# An antibody Fv against the Providencia sneebia dirigent protein

A phenylalanine on a strand of the Providencia sneebia dirigent protein sits where the heavy chain (HC) and light chain (LC) of an antibody Fv come together. All structures and outcomes here are computed, and none has been checked by experiment.

Target sequence: MKDPSSVIFMDLKAYSTKIVGDGEEMKICGLVNAKNSYGAYAGSRMFISHVTITGYRIETGFIAISSSNEEDKAILEMCNN

Starting Fv: VH: EVQLVESGGGLVQPGGSLRLSCAASGFTFSSYDMHWVRQAPGKGLEWVGLIEPSDGRTIYDPKFQDRATISADNSKNTAYLQMNSLRAEDTAVYYCAREDWNILDYWGQGTLVTVSS VL: DIQMTQSPSSLSASVGDRVTITCRASRDVSKNLNWYQQKPGKAPKVLIYYALFRIEGVPSRFSGSGSGTDYTLTISSLQPEDFATYYCLQSDSLPWTFGQGTKVEIK

Modelled complex:
């Protein structure tokens, strides 16, 4: 992303995927949009973020941000599964 | 910082047994599945099996099912691989790896098991 | 068991070359396929997950593609630190299975 301060997150949904001991694995899916080098929003892209929550601890895993229609579809597949 | 450290490798005779340990730190151990992967010298990676530390569920590649036992001790943040009836073809470096969402994201350095007469 | 057939088994290349490694599954793995890099004496390190996505910190010269049974890892401009052995791993069904590996050597 070229301008992190311009990032907009939309349509955020959190899914519980697995209960593990005292913790919970979750994926956070949604859309992200940021301004390009011309100061305009270039359009929304799918993203997924994977976290594990145990009591007060949040352990962040990987994040994927789509750069293409193929990757949008792949993230949607991961979000729905 | 996530760390995995294997130990317990060494020289063992055919027909013998060995118990490998994988000591984990820097994450909530019971929140991640733990896998064992081995690699014979000069050969490729071979998946051995996994354990879900939260409930102790284990899955093995069928070729190891009758002679491997994976276990975990959540109070020690440690996973174990017990191998019995060892043969020369079991000579390998044995790795443990943490799984996060179907990714083996952190691996130990491996411990060498040598099965030789 | 899903069999993963990786090709080539080895290759020699020069710095700057484009390198392509393929992995074929014996049945559809629905992009549940990861790519790992292993340097001599070291543990493997994940590069690509879900066939397409780079792990944080992996250089942009690495890319993954494919679906169904056919998957590809591409290194667009080979660097000296990329000489290693590369493995695919399917995670669609248990037991998980690795490809046989592709050793990338300097010419």
């Amino acid at each position: 992303m070229k301008d992190p301060s311009s990032v907009i997150f939309m349509d955020l949904k959190a899914y519980s995927t697995k209960i593990v001991g005292d913790g919970e694995e979750m994926k956070i899916c949604g859309l992200v949009n940021a301004k390009n080098s011309y100061g305009a929003y270039a359009g929304s892209r799918m993203f997924i973020s994977h976290v594990t929550i145990t009591g007060y601890r949040i352990e962040t895993g990987f994040i994927a941000i789509s750069s293409s229609n193929e990757e949008d579809k792949a993230i949607l597949e991961m979000c729905n599964n | 910082e996530v760390q995995l450290v294997e130990s317990g490798g060494g020289l063992v005779q055919p027909g013998g047994s060995l118990r490998l340990s994988c000591a984990a730190s820097g994450f909530t151990f019971s929140s991640y599945d733990m896998h064992w992967v081995r690699q014979a010298p000069g050969k490729g990676l071979e998946w051995v099996g996994l354990i879900e530390p939260s409930d102790g569920r284990t899955i093995y590649d069928p070729k190891f099912q009758d002679r491997a036992t994976i276990s975990a001790d959540n109070s020690k943040n440690t996973a174990y691989l017990q191998m019995n009836s060892l043969r020369a073809e079991d000579t390998a470096v044995y790795y443990c790896a943490r799984e996060d969402w179907n990714i083996l994201d952190y691996w130990g350095q491996g411990t060498l098991v040598t099965v030789s007469s | 068991d899903i069999q993963m057939t990786q090709s080539p088994s080895s290759l020699s290349a020069s710095v700057g070359d484009r390198v392509t490694i393929t992995c074929r599954a014996s049945r559809d793995v629905s992009k549940n396929l990861n790519w790992y890099q292993q340097k001599p004496g070291k543990a493997p390190k994940v590069l690509i997950y879900y066939a397409l996505f780079r792990i944080e910190g992996v250089p942009s010269r690495f890319s993954g593609s494919g679906s169904g049974t056919d998957y590809t890892l591409t290194i667009s401009s080979l660097q000296p630190e990329d000489f290693a052995t590369y493995y695919c791993l399917q995670s669609d069904s248990l037991p998980w299975t690795f490809g046989q590996g592709t050793k990338v050597e300097i010419k």

Numbering is sequential along each chain. The phenylalanine, target F62, is initially contacted by HC W101, HC I103 and LC Y49. The HC loops cover the neighboring strands, while CDR-L2 lies against a helix bearing target A74, I75, E77 and M78. Each candidate is built from and compared with the reference, the best design up to that point.

## The helix and the adjoining strands

The first candidate, HC F27->I + LC Y50->E + LC F53->L, is predicted to bind far worse. In the reference, LC Y50 rests on target A74 and M78 and hydrogen-bonds to E77, LC F53 covers the helix's nonpolar face, and HC F27 only grazes target E59. The candidate cannot be placed reliably. Bringing a glutamate near target E77 is one possible cause.

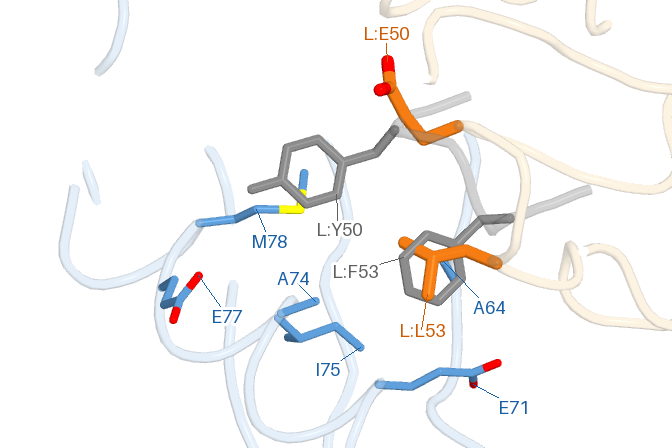
LC F53->L and LC Y50->E near target A74, I75, E77 and M78, with old side chains gray, new ones orange and target residues blue. Only one of the repeated predictions is pictured each time, with dashes for its possible hydrogen bonds; the discussion ignores those that don't recur across predictions.

LC Y49->L + LC Y50->L also ranks far lower. Framework residue LC Y49 normally lies against target F62 and M78, beside LC Y50, and without the two tyrosines no convincing complex forms. Leucine keeps nonpolar character but offers neither a flat ring nor a hydroxyl, which may be what this surface requires.

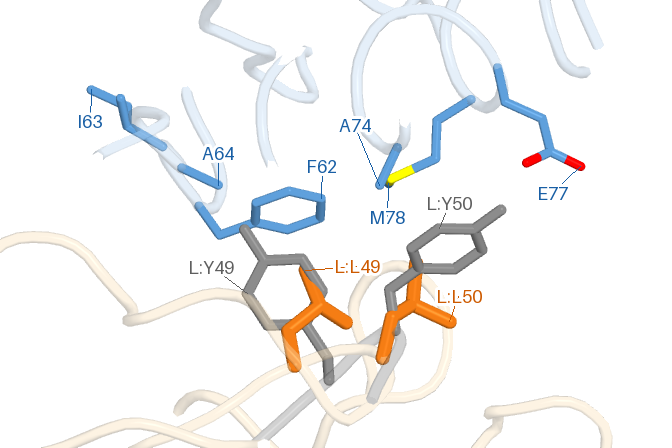
LC Y49->L and LC Y50->L with target F62, A74, E77 and M78.

HC D33->G + HC I103->P is predicted to be deleterious. HC D33 gives up a salt bridge to target K18, HC I103 gives up its contact with target F62, and neither replacement engages the target. HC T28 and S31 also lose contact with target T54. Glycine and proline both alter backbone flexibility, so loop shape may contribute.

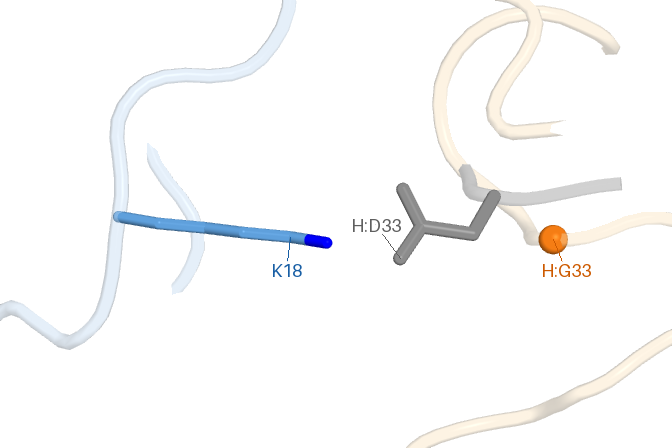
HC D33->G beside target K18.

With LC F53->S alone, the modelled interface deteriorates sharply. The phenylalanine spans target A64, E71, A74, I75 and M78, whereas the serine variant has no dependable pose. A small polar side chain presumably leaves this largely hydrophobic patch uncovered.

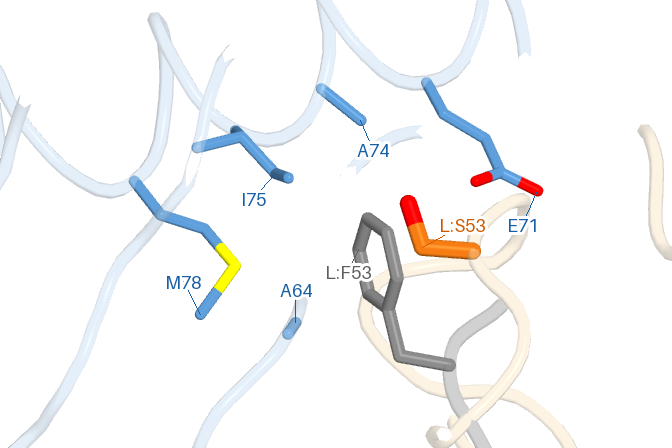
LC F53->S facing target A64, E71, A74, I75 and M78.

HC D33->Y + HC S54->Q + LC Y50->G ranks lower. HC Y33 trades the salt bridge with target K18 for contact with V20, and HC position 54 shifts from target V20 to G21. LC G50 has no side chain to reach the helix, and the salt bridge from LC K31 to target E77 disappears too. The new HC contacts apparently do not make up for these losses.

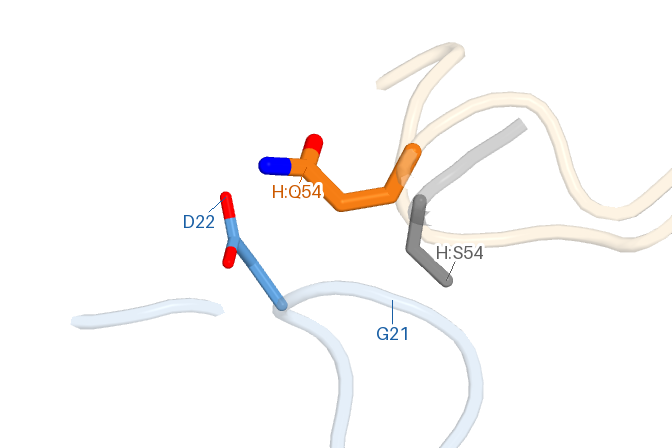
HC S54->Q near target G21 and D22, with the old binder laid onto the new pose.

HC D33->L + HC W101->H + LC F53->Y is predicted to be very harmful. The substitutions affect the salt bridge to target K18, the tryptophan lying across target K27, I48, H50 and F62, and the ring on the helix. The resulting pose is too uncertain to read, so the cause cannot be assigned.

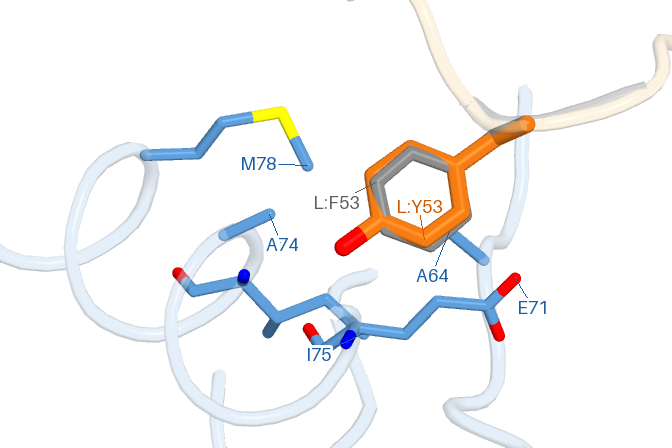
LC F53->Y near target A74, I75 and M78, with the variant laid onto the earlier design's pose.

## The HC loops over the strands

HC D105->Q is predicted to bind better and becomes the reference. Neither residue contacts the target consistently, so the effect seems indirect, perhaps from removing a negative charge at the base of CDR-H3. Elsewhere, HC S31 moves its hydrogen bond from target T54 to the G23 backbone, HC Y32 gains target T52, and HC W101 exchanges target I48 for E25.

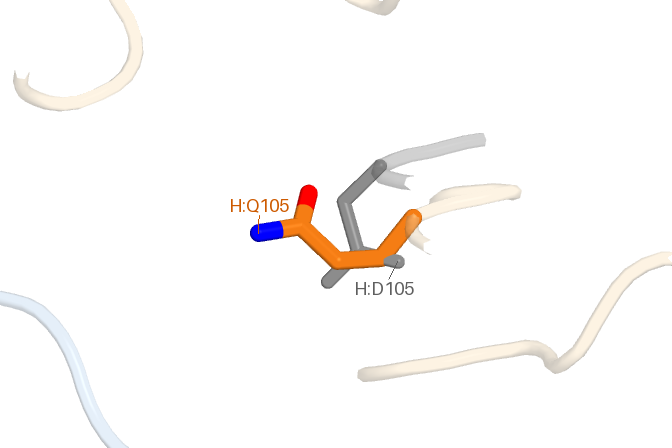
HC D105->Q, with no target residue close enough to be drawn.

The modelled interface deteriorates with HC Y32->T. Tyrosine lies against target T52 and E59 and hydrogen-bonds to the latter, while threonine only brushes target V20. The hydrogen bonds from HC T28 to target E59 and from HC S31 to target G23 are lost as well, suggesting that a large side chain here helps seat CDR-H1.

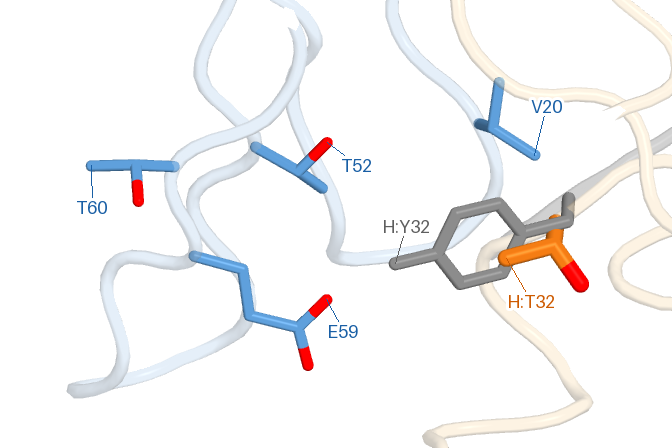
HC Y32->T with target V20, T52, E59 and T60.

HC Y32->F + HC W101->H + HC I103->L ranks higher, and all three substitutions are carried forward. HC F32 stays against target T52 and E59 without the hydroxyl bond. HC H101 fits among target E25, K27, H50 and V51, bonding to E25 through its backbone and to the M26 backbone through its side chain, while HC L103 eases away from target F62. CDR-H1 gains hydrogen bonds to target D22, T54 and R57. The smaller, more polar histidine may let the loops settle better, although no substitution is isolated here.

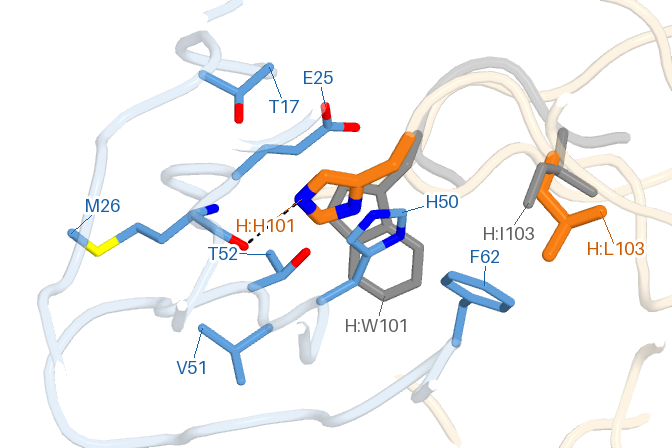
HC W101->H and HC I103->L among target E25, M26, H50, V51 and F62.

## The margins and center of the site

HC T28->S + HC F32->Y + LC F53->H is predicted to bind much worse. HC T28 had touched target T54 and bonded to R57 and E59, and HC F32 had rested on target T52 and E59, but the candidate yields no trustworthy pose. Histidine at LC 53 puts a polar ring on the helix's nonpolar face, a plausible liability given the serine result.

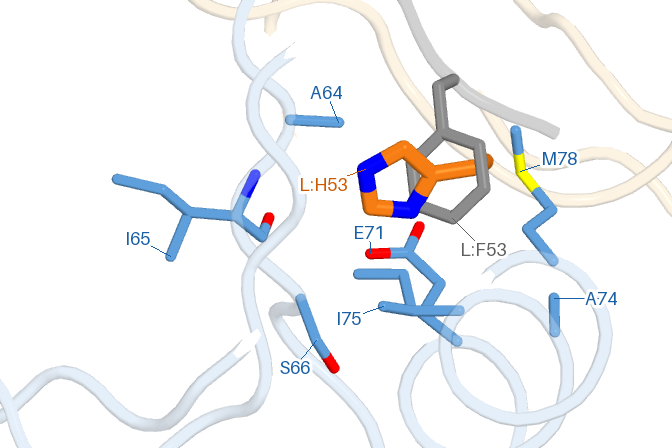
LC F53->H facing target A64, E71, A74, I75 and M78.

HC D33->N + HC E52->D + HC L103->V is predicted to be neutral, and the reference stays. HC D33 by now only skims target K18 and V20, so asparagine has little to lose. The shorter HC D52 drops a hydrogen bond to the target G21 backbone, while HC V103, D100 and H101 gain contact with target F62. These changes may offset one another.

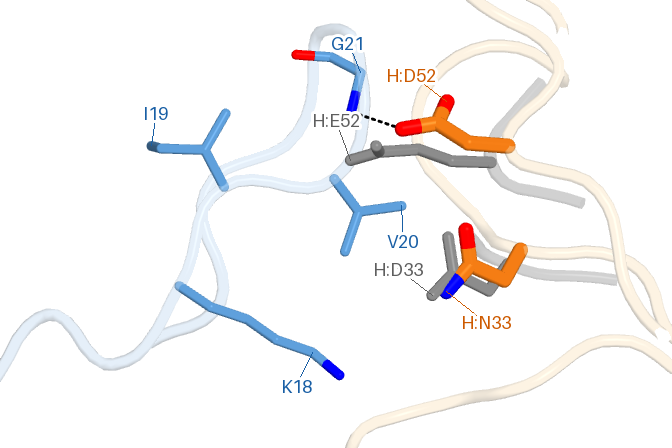
HC E52->D and HC D33->N near target K18, V20 and G21.

LC Y50->F + LC I55->V ranks lower. LC F50 still lies on target A74 and M78 but cannot hydrogen-bond to E77, and LC V55 no longer reaches target F62. Each substitution trims away one small group and one interaction, and either could account for the decline.

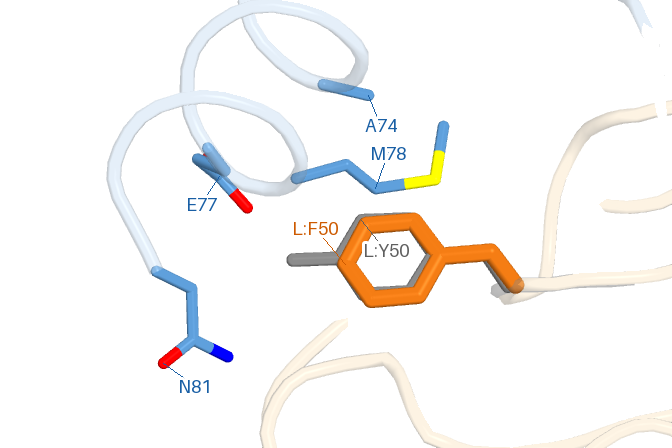
LC Y50->F with target A74, E77, M78 and N81.

HC S30->T + HC H101->D is predicted to be harmful. HC T30 loses the serine's hydrogen bond to target D22. HC D101 gains a salt bridge to target K27, but it sits near the like charge of E25 and gives up the histidine's contacts with target M26 and V51. The new ion pair appears insufficient to cover those costs.

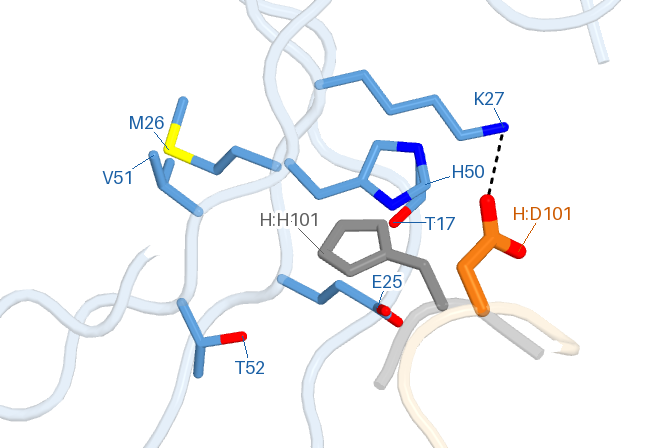
HC H101->D among target E25, M26, K27, H50 and V51.

Restoring two original residues with HC F32->Y + HC H101->W ranks far lower. HC Y32 regains its hydrogen bond to target E59, but HC W101 reaches only target E25 and H50, without histidine's hydrogen bonds. Because HC L103 is retained, the earlier gain probably comes from F32, H101 or both.

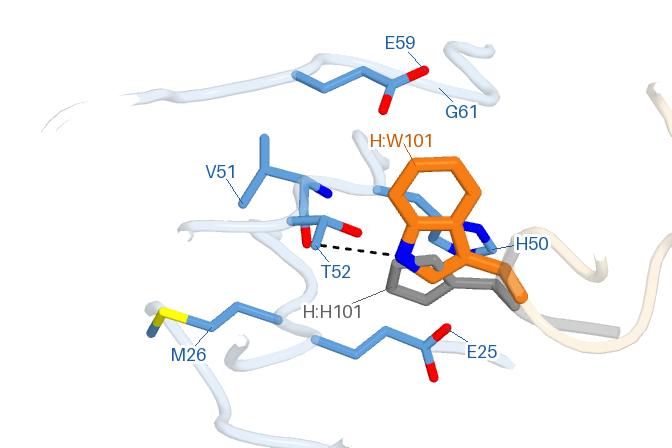
HC H101->W with target E25, M26, H50 and V51.

The modelled interface deteriorates greatly with HC T28->K + HC D100->L + LC L52->R. HC K28 forms a salt bridge with target D22 in place of threonine's bonds to R57 and E59, and HC S30 and S31 lose their bonds to target D22, G23 and T54. HC L100 removes a like charge near target E25 and touches E25 and G61, while LC R52 loosens the contact with target E70. Disruption of the CDR-H1 network may outweigh the more favorable charges.

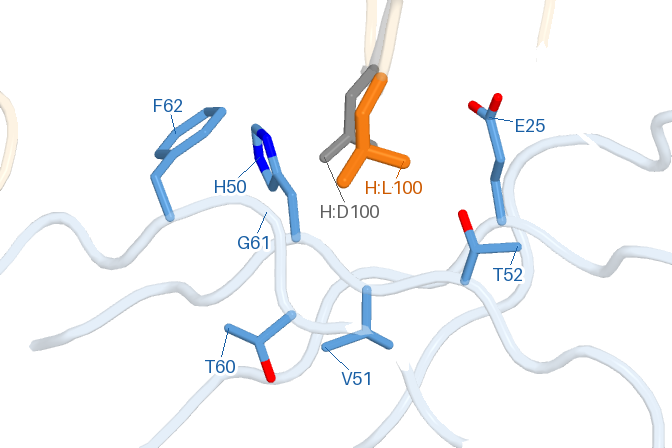
HC D100->L near target E25, T60, G61 and F62.

## Nonpolar contacts on either side of target F62

HC D33->L alone is predicted to be harmless but no better, so it is not adopted. Leucine rests on target V20, where aspartate only grazes K18 and V20. Together with the asparagine result, this suggests that the present reference does not need an acid here.

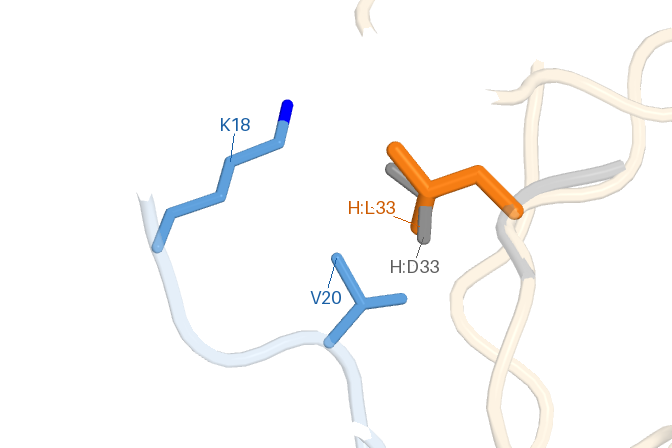
HC D33->L beside target K18 and V20.

HC D33->L + LC F53->I is predicted to be beneficial and becomes the reference. Since HC L33 is neutral alone, the gain points to LC I53 or to the pairing. Isoleucine touches only target A74 and I75, a smaller footprint than phenylalanine's. Meanwhile, HC R98 bonds to the target T60 backbone, and HC D100 leaves target E25 for F62. A compact, branched hydrophobe may cover the helix while allowing CDR-H3 to seat better.

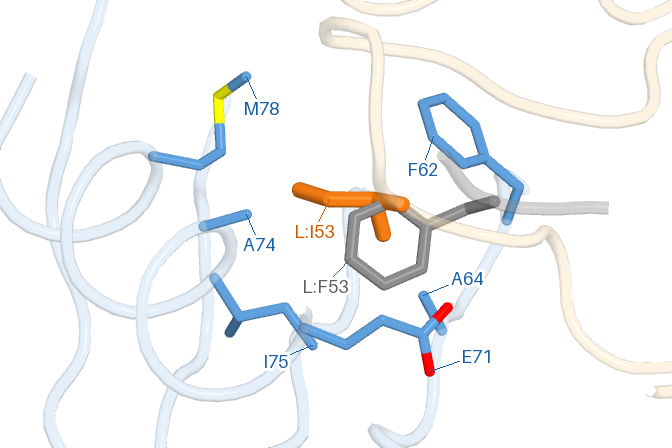
LC F53->I with target F62, A64, E71, A74, I75 and M78.

LC Y49->P is predicted to bind worse. Tyrosine hydrogen-bonds to target H50 and lies against H50, F62, A64 and M78, whereas proline retains only F62. The bonds between HC S30 and target D22 also disappear. Tyrosine's reach from the strands to the helix likely helps orient the whole Fv.

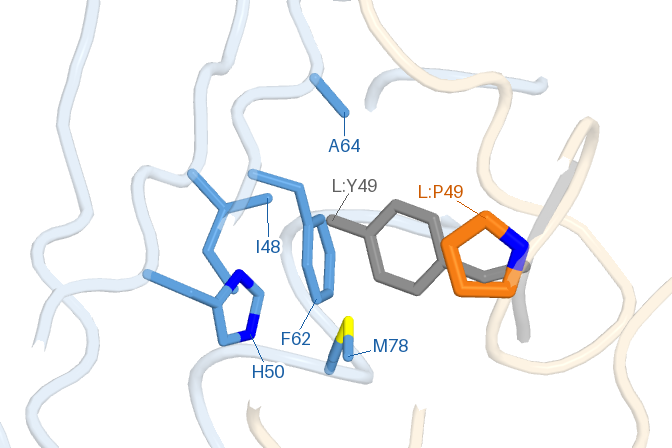
LC Y49->P with target I48, H50, F62, A64 and M78.

## The interface as a whole

The best design carries HC Y32->F + HC D33->L + HC W101->H + HC I103->L + HC D105->Q + LC F53->I. It is predicted to bind far better than the starting Fv, with a confidently modelled interface in which HC Q105 now also touches target F62.

Final Fv: VH: EVQLVESGGGLVQPGGSLRLSCAASGFTFSSFLMHWVRQAPGKGLEWVGLIEPSDGRTIYDPKFQDRATISADNSKNTAYLQMNSLRAEDTAVYYCAREDHNLLQYWGQGTLVTVSS VL: DIQMTQSPSSLSASVGDRVTITCRASRDVSKNLNWYQQKPGKAPKVLIYYALIRIEGVPSRFSGSGSGTDYTLTISSLQPEDFATYYCLQSDSLPWTFGQGTKVEIK

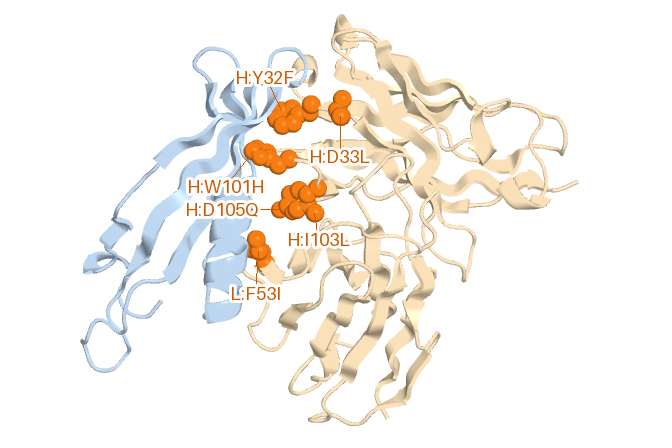
The final complex, with the target pale blue, the binder pale orange and side chains that differ from the start shown as orange spheres.

On the helix side, the predictions favor a nonpolar side chain at LC 53, with isoleucine against target A74 and I75 the best of those tried. They favor tyrosine at LC 49, linking target H50, F62 and M78, and at LC 50, where the ring meets target M78 and the hydroxyl meets E77. Target F62 is best kept surrounded by CDR-H3, LC Y49 and LC I55.

Over the strands, the predictions favor an aromatic ring at HC 32 against target T52 and E59, ideally phenylalanine paired with histidine at HC 101 near target E25, H50 and V51. Small hydroxyl residues at HC 28, 30 and 31 supply hydrogen bonds to target E59, D22, G23 and T54. Neutral glutamine is preferred to aspartate at HC 105, while HC 33 is comparatively tolerant.

The predictions argue against polar residues at LC 53, replacing either LC tyrosine, and shrinking HC 32 to threonine. Candidates that add a salt bridge at HC 28 or 101 while losing existing hydrogen bonds also rank lower, though these and several other preferences rest on substitutions tested only in combination.